Reshaping a minibinder against ribosomal protein uL11

The binder covers a mostly helical surface of large ribosomal subunit protein uL11 from Aeropyrum pernix. Threonine, serine and glycine residues lie there among charged side chains, and neighbouring loops contribute leucines and prolines.

Target sequence: MVKGSQVKPSTTELLLKAVSAKAPSGDPIHQKIGDLPFEKIVEIAIEKKPDLLAKTLKAAVKTILGSARSIGVTVDGKDPKEVTRQVDEGVYDAVLAKYEEKWEEAEG

The binder is a 78-residue minibinder that meets this surface mainly through its first two helices.

Starting sequence: GELEKLSIDQLLDYGAYLIWEYEEYYEEDELTRNFYEVVNTYLYYKYVLGEELSEEEIEEFKRKLRELIRIVRERLAQ

Computed backbone of the complex, before any changes:
Amino acid sequence: MVKGSQVKPSTTELLLKAVSAKAPSGDPIHQKIGDLPFEKIVEIAIEKKPDLLAKTLKAAVKTILGSARSIGVTVDGKDPKEVTRQVDEGVYDAVLAKYEEKWEEAEG
Amino acid sequence: GELEKLSIDQLLDYGAYLIWEYEEYYEEDELTRNFYEVVNTYLYYKYVLGEELSEEEIEEFKRKLRELIRIVRERLAQ
Repeated sequence: MVKGSQVKPSTTELLLKAVSAKAPSGDPIHQKIGDLPFEKIVEIAIEKKPDLLAKTLKAAVKTILGSARSIGVTVDGKDPKEVTRQVDEGVYDAVLAKYEEKWEEAEG
Repeated sequence: GELEKLSIDQLLDYGAYLIWEYEEYYEEDELTRNFYEVVNTYLYYKYVLGEELSEEEIEEFKRKLRELIRIVRERLAQ
């Protein structure tokens, strides 16, 4: 029985739910527990907006990518560090644009 | 200060973000390894073992995270 959860789910809990995993990787560098599409990372970032210190959608997405790396989750089949670089390079700008209004409207 | 108000989950998220920026300027070092050690230990106990961590145990992890975050921020500010 898992205890200690807050009323609001943590970033780790949201990521675990999204990959249908019971627990984070015990060795996140060598043992991946699942893969998520980039859009799911964006959705989680928006849900977490009130609890994140990020002021822009890109910063929030990078925060969620850092947490994904910590638990052994890859994104679009790639290490989250590589995905973060691609975000900075504008590779995901069209996807992010689809969510900008949701981000602006989210509480936080 | 401001870090004292953050929950363990917020400290984990904020720390993960800062480590990305730190790694842009510094090779992996003892600070980076200590950060991941604290995070991995906490996550292992809470989610892999399913332990009920006491308030005192959580506060100790928070204290360690706050210390590491302060050092990282100071180095990033140069």

All structures and binding outcomes here come from computer models and have not been measured. Each trial changes the binder and is compared with the template, meaning the best design up to that point.

1. Does predicted binding get worse or better with Tyr17Gln/Glu52Asp? Result: Worse, most likely, so the template stays. Binder Tyr17, in helix 1, rests against target Lys62 and Thr63, while the binder's loop residue Glu52 has no lasting contact. The variant cannot be placed reliably on the target. Losing the ring's packing may contribute, but the two changes are not tested apart.

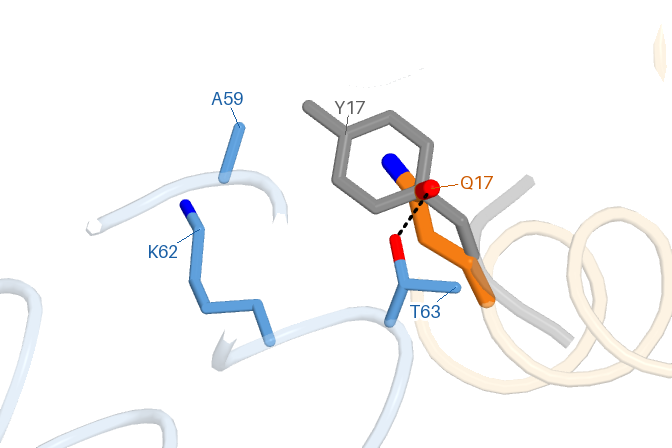
Tyr17Gln, with the old side chain in gray, the new one in orange and target Ala59, Lys62 and Thr63 in blue. Here and below, any dashes link polar atoms that lie close in one sampled model; only those that persist from model to model count as bonds in the text.

2. Should Asp13Thr/Glu52Tyr be avoided? Result: Yes, predicted binding drops, and the pair is discarded. Binder Asp13, in helix 1, hydrogen-bonds to target Thr11 and Ser67 and sits against Leu52 and Thr63. The variant has no dependable binding position. Threonine may be a poor substitute for a carboxylate between hydroxyl-bearing residues, though the loop change could also matter.

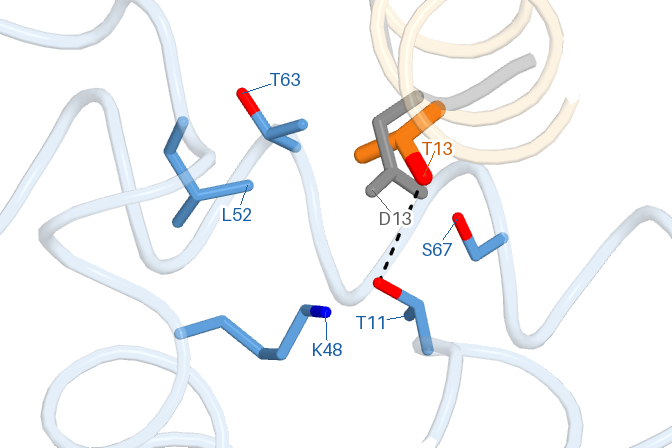
Asp13Thr beside target Thr11, Leu52, Thr63 and Ser67.

3. Does Tyr17Ser favour modelled binding or disfavour it? Result: Neither, it seems, and the template stays. Serine keeps the contact with target Thr63 but gives up Lys62. Binder Trp20 also loses its packing against target Pro80 and Lys81, and binder Tyr47 its hydrogen bond to target Glu13. The ring at position 17 therefore appears dispensable in this template.

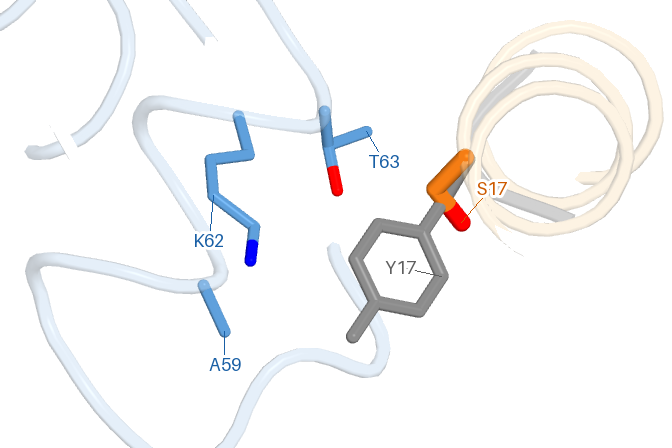
Tyr17Ser beside target Ala59, Lys62 and Thr63.

4. Would Asp13Thr/Trp20His be predicted to make a stronger or weaker binder? Result: Neither; it is comparable to the template and is not adopted. Binder Thr13 retains only the hydrogen bond to target Thr11. Further along helix 1, His20 loses tryptophan's contact with target Arg69 but hydrogen-bonds to Thr84 and the backbone of Pro80. Among other shifts, binder Asp9 gains a salt bridge to target Lys48. These gains may offset the losses at position 13.

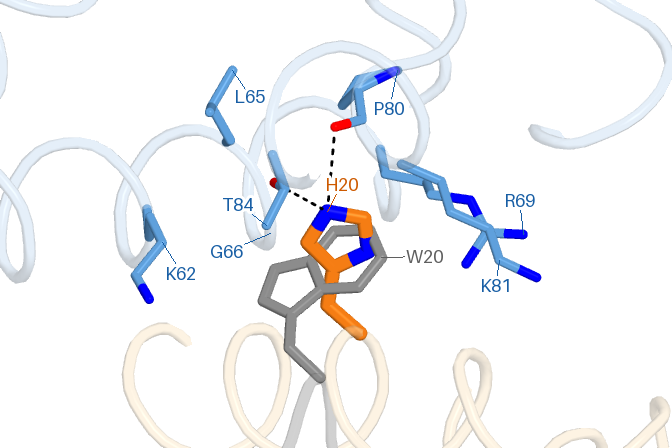
Trp20His among target Gly66, Arg69, Pro80, Lys81 and Thr84.

5. Is Trp20Ala/Val48Gln expected to increase affinity? Result: Yes, a large increase is expected, and this becomes the template. Binder Ala20 gives up tryptophan's packing against target Gly66, Arg69, Pro80 and Lys81. In helix 2, where Val48 only grazes a target loop, Gln48 lies against that loop's Ala23 and hydrogen-bonds to the backbone of its Pro24. Binder Glu21 also gains a salt bridge to target Lys62. Removing the bulky ring may let helix 1 settle better while the amide secures helix 2, but neither change can take the credit alone.

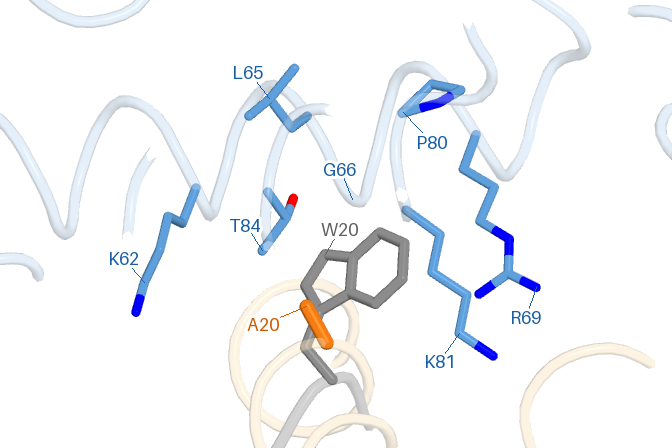
Trp20Ala among target Lys62, Gly66, Arg69, Pro80 and Lys81.

6. Is Glu24Gln tolerated without loss of predicted affinity? Result: Yes, computed affinity even improves, and the change is carried forward. Binder Glu24, in helix 1, holds a negative charge close to target Asp88. Neutral glutamine only brushes target Lys81, Thr84, Arg85 and Asp88, so relief of repulsion is the likely benefit. The gain comes even though binder Tyr36 loses its hydrogen bond to target Arg69.

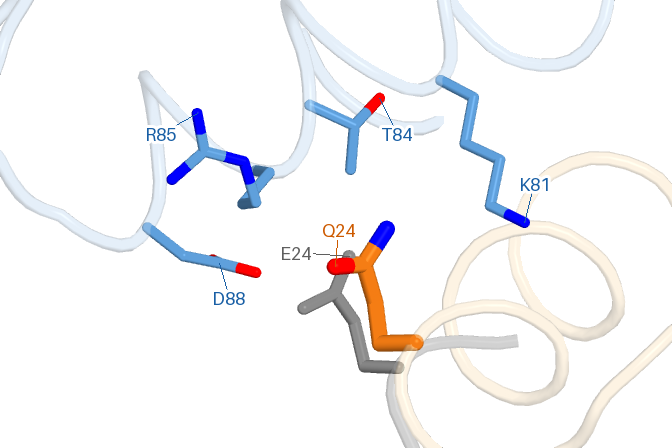
Glu24Gln near target Lys81, Thr84, Arg85 and Asp88.

7. Does modelled binding get worse or better with Asp13Thr/Glu21Trp? Result: Far worse, most likely, and the template stays. These changes remove both the binder aspartate that bonds to target Thr11 and Ser67 and the glutamate that pairs with target Lys62. No trustworthy arrangement of the complex emerges. Helix 1 plausibly cannot spare both polar anchors, although tryptophan's bulk could add to the problem.

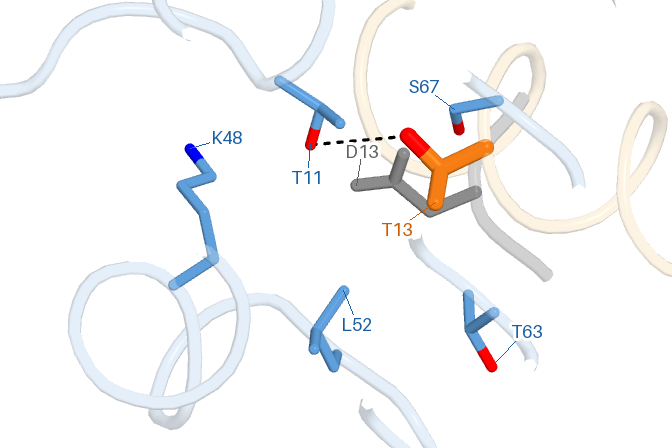
Asp13Thr with target Thr11, Lys48, Leu52, Thr63 and Ser67.

8. Should Gln24Glu/Gln48Val be avoided? Result: Yes, computed binding falls, so both glutamines remain. Binder Val48 loses the hydrogen bond to the backbone of target Pro24 and scarcely reaches Ala23. Binder Glu24 restores a negative charge, though here it only skims target Lys81 and Arg85, with no close approach to Asp88. Either reversal could account for the decline.

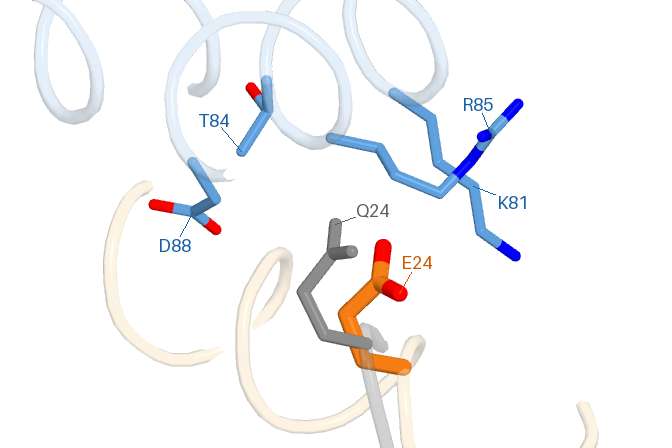
Gln24Glu near target Lys81, Thr84, Arg85 and Asp88.

9. Does Asp13Phe favour predicted binding or disfavour it? Result: It strongly disfavours it, and Asp13 is kept. Phenylalanine's side chain cannot make aspartate's hydrogen bonds to target Thr11 and Ser67, and the binder's placement becomes uncertain. Because this change stands alone, it gives the most direct sign that the site suits a small polar group better than a large hydrophobic ring.

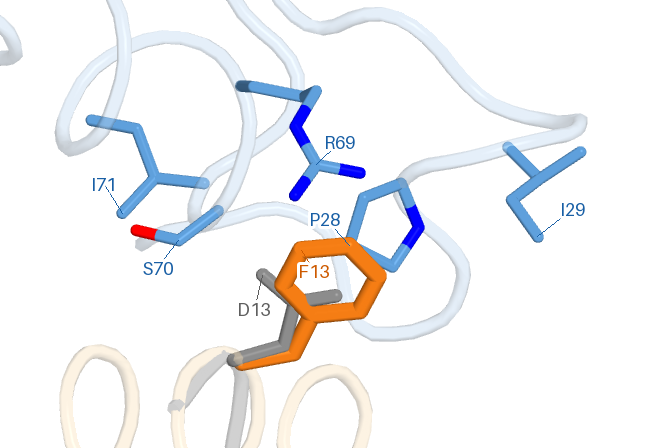
Asp13Phe, with the old binder overlaid on the new pose and target Pro28, Ile29, Arg69, Ser70 and Ile71 drawn.

10. Would Leu43Tyr/Gln48Asn make a stronger or weaker binder in the model? Result: Slightly stronger, by prediction, and both changes enter the template. In helix 2, Tyr43 keeps leucine's packing against target Thr12 and Pro24, reaches Ile71 and adds a hydrogen bond to Thr12. The shorter binder Asn48 loses the bond to the target backbone. Binder Tyr36 regains its bond to target Arg69, while binder Tyr47 trades hydrogen bonds to target Ser10 and Glu13 for packing against Leu16. The small gain may be the balance of these exchanges.

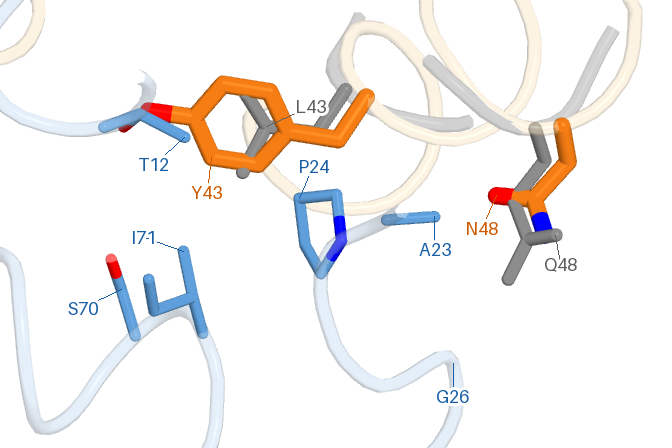
Leu43Tyr/Gln48Asn beside target Thr12, Ala23, Pro24 and Ile71.

11. Is Val39Thr expected to increase affinity? Result: No; essentially no change is expected, and valine stays. Binder Val39, in helix 2, makes glancing contact with target Ser70, and the similarly sized threonine finds no stable partner. Binder Tyr47 recovers its hydrogen bond to target Glu13 without evident benefit. Position 39 seems to contribute little.

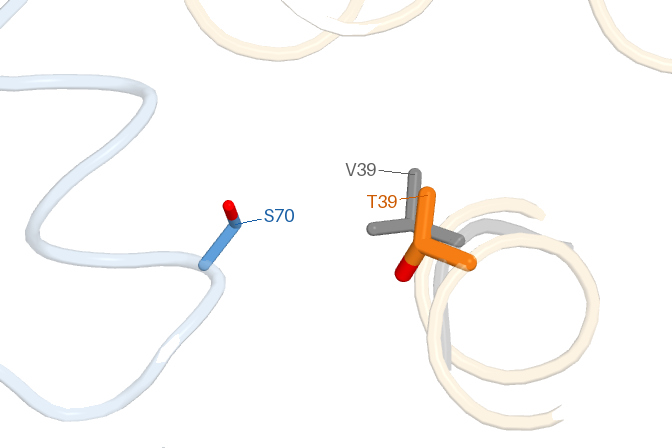
Val39Thr near target Ser70.

12. Is Tyr17Ile/Lys46Ser tolerated without loss of modelled affinity? Result: No, a large loss is predicted, and the pair is dropped. Binder Ile17 still lies against target Lys62 and Thr63, and Ser46 in helix 2 gives up only a faint contact with target Glu13. However, binder Glu21 loses its salt bridge to target Lys62, and binder Tyr36 its packing against target Ser70. These indirect losses may matter, since contacts at the changed positions do not explain so large a fall.

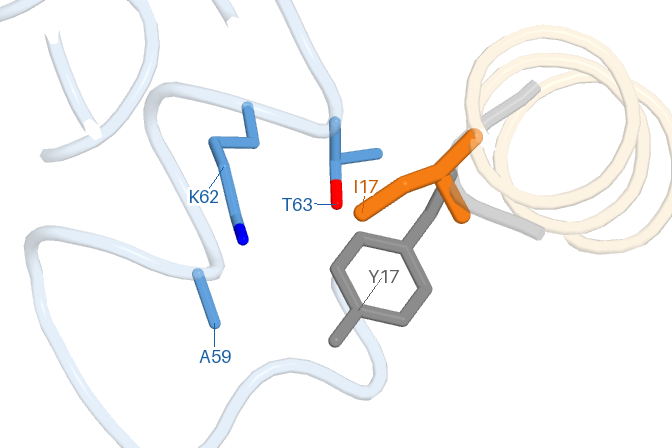
Tyr17Ile beside target Ala59, Lys62 and Thr63.

13. Does computed binding get worse or better with Gln24Asp? Result: Worse, most likely, so glutamine is retained. Binder Gln24 lightly touches target Lys81, Thr84 and Arg85, whereas aspartate brings a negative charge close to target Asp88. Binder Tyr36 also loses its bond to target Arg69. Repulsion is the likelier cause, as the same bond is lost in trial 6, where the design improves.

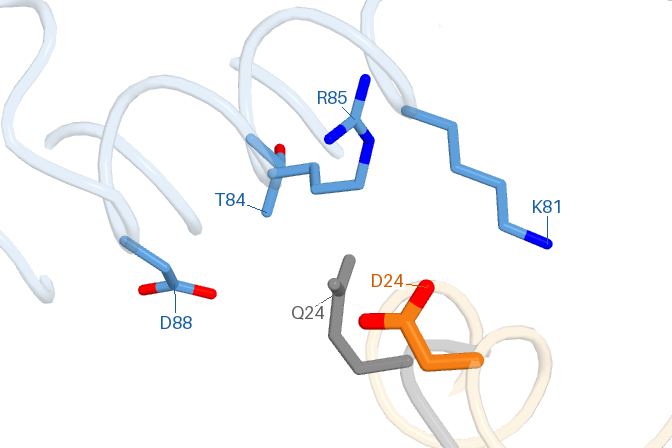
Gln24Asp near target Lys81, Thr84, Arg85 and Asp88.

14. Should Val39Gln/Tyr43Leu be avoided? Result: Yes, modelled binding weakens, and the template stays. Binder Leu43 still touches target Thr12 but loses the hydrogen bond to it, along with packing against Pro24 and Ile71. Binder Tyr36 and Tyr47 lose packing too. New hydrogen bonds, including that from binder Gln39 to target Ser70, do not compensate. Close packing along helix 2 may be worth more than polar contacts that compete with water.

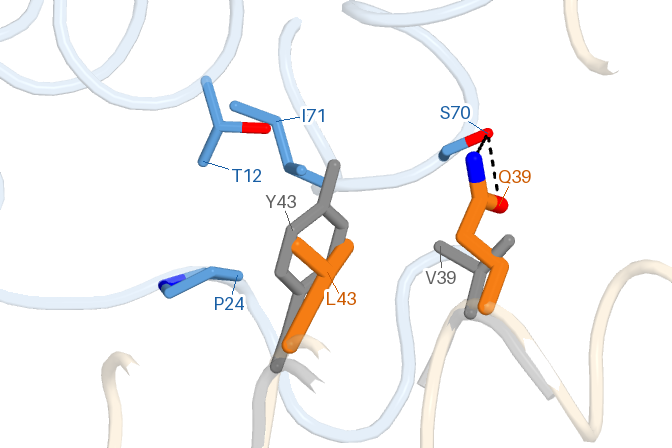
Val39Gln/Tyr43Leu beside target Thr12, Pro24, Ser70 and Ile71.

15. Does Ala16Met/Gln24Glu favour predicted binding or disfavour it? Result: It disfavours it, and neither change is kept. In helix 1, Met16 extends alanine's contact with target Gly66 to Ser67 and Ser70, while binder Tyr36 loses its own packing against Ser70. Binder Glu24 again sits close to target Asp88. That repulsion fits the other results at position 24, and methionine's own effect remains unknown.

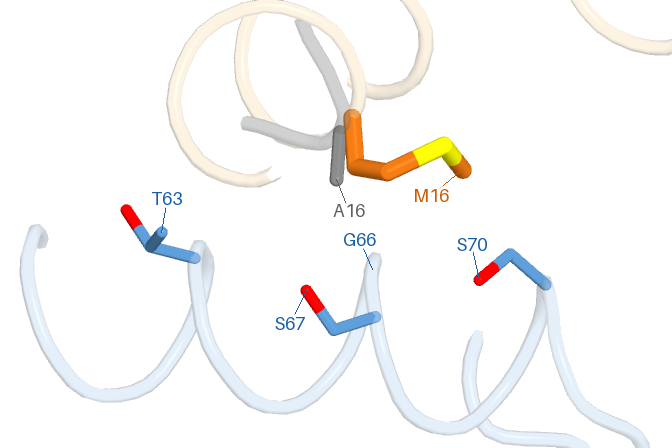
Ala16Met beside target Thr63, Gly66, Ser67 and Ser70.

The best design overall comes from trial 10. It carries Trp20Ala/Glu24Gln/Leu43Tyr/Val48Asn and is predicted to bind far better than the starting design.

Final sequence: GELEKLSIDQLLDYGAYLIAEYEQYYEEDELTRNFYEVVNTYYYYKYNLGEELSEEEIEEFKRKLRELIRIVRERLAQ

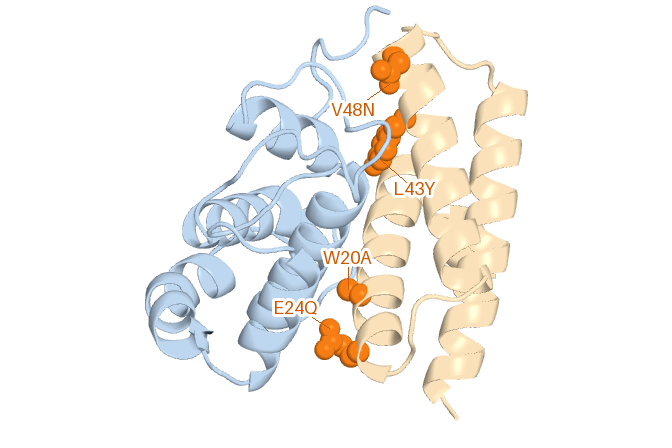
The final complex, with the target in pale blue, the binder in pale orange and the side chains that differ from the start as orange spheres.

On binder helix 1, the predictions favour polar anchors: Asp13 bonding to target Thr11 and Ser67 and, probably, Glu21 pairing with target Lys62. Binder Gln10 and Glu23 also engage the target, at the Asp51 backbone and Arg69 respectively, but are untested. Position 24, near target Asp88, does best with neutral glutamine. Alanine at position 20 is part of the largest gain, though never tested alone. At position 17, tyrosine serves, and serine is tolerated in the starting design.

On helix 2, the predictions favour aromatic packing, with binder Tyr43 and Tyr47 covering the target patch around Thr12 and Pro24. The better designs also carry an amide side chain at position 48, although its separate contribution is unresolved.

The predictions argue against a bulky hydrophobic residue at binder position 13, an acidic one at 24, and changes that disturb the salt bridge to target Lys62 or trade helix 2 packing for extra hydrogen bonds.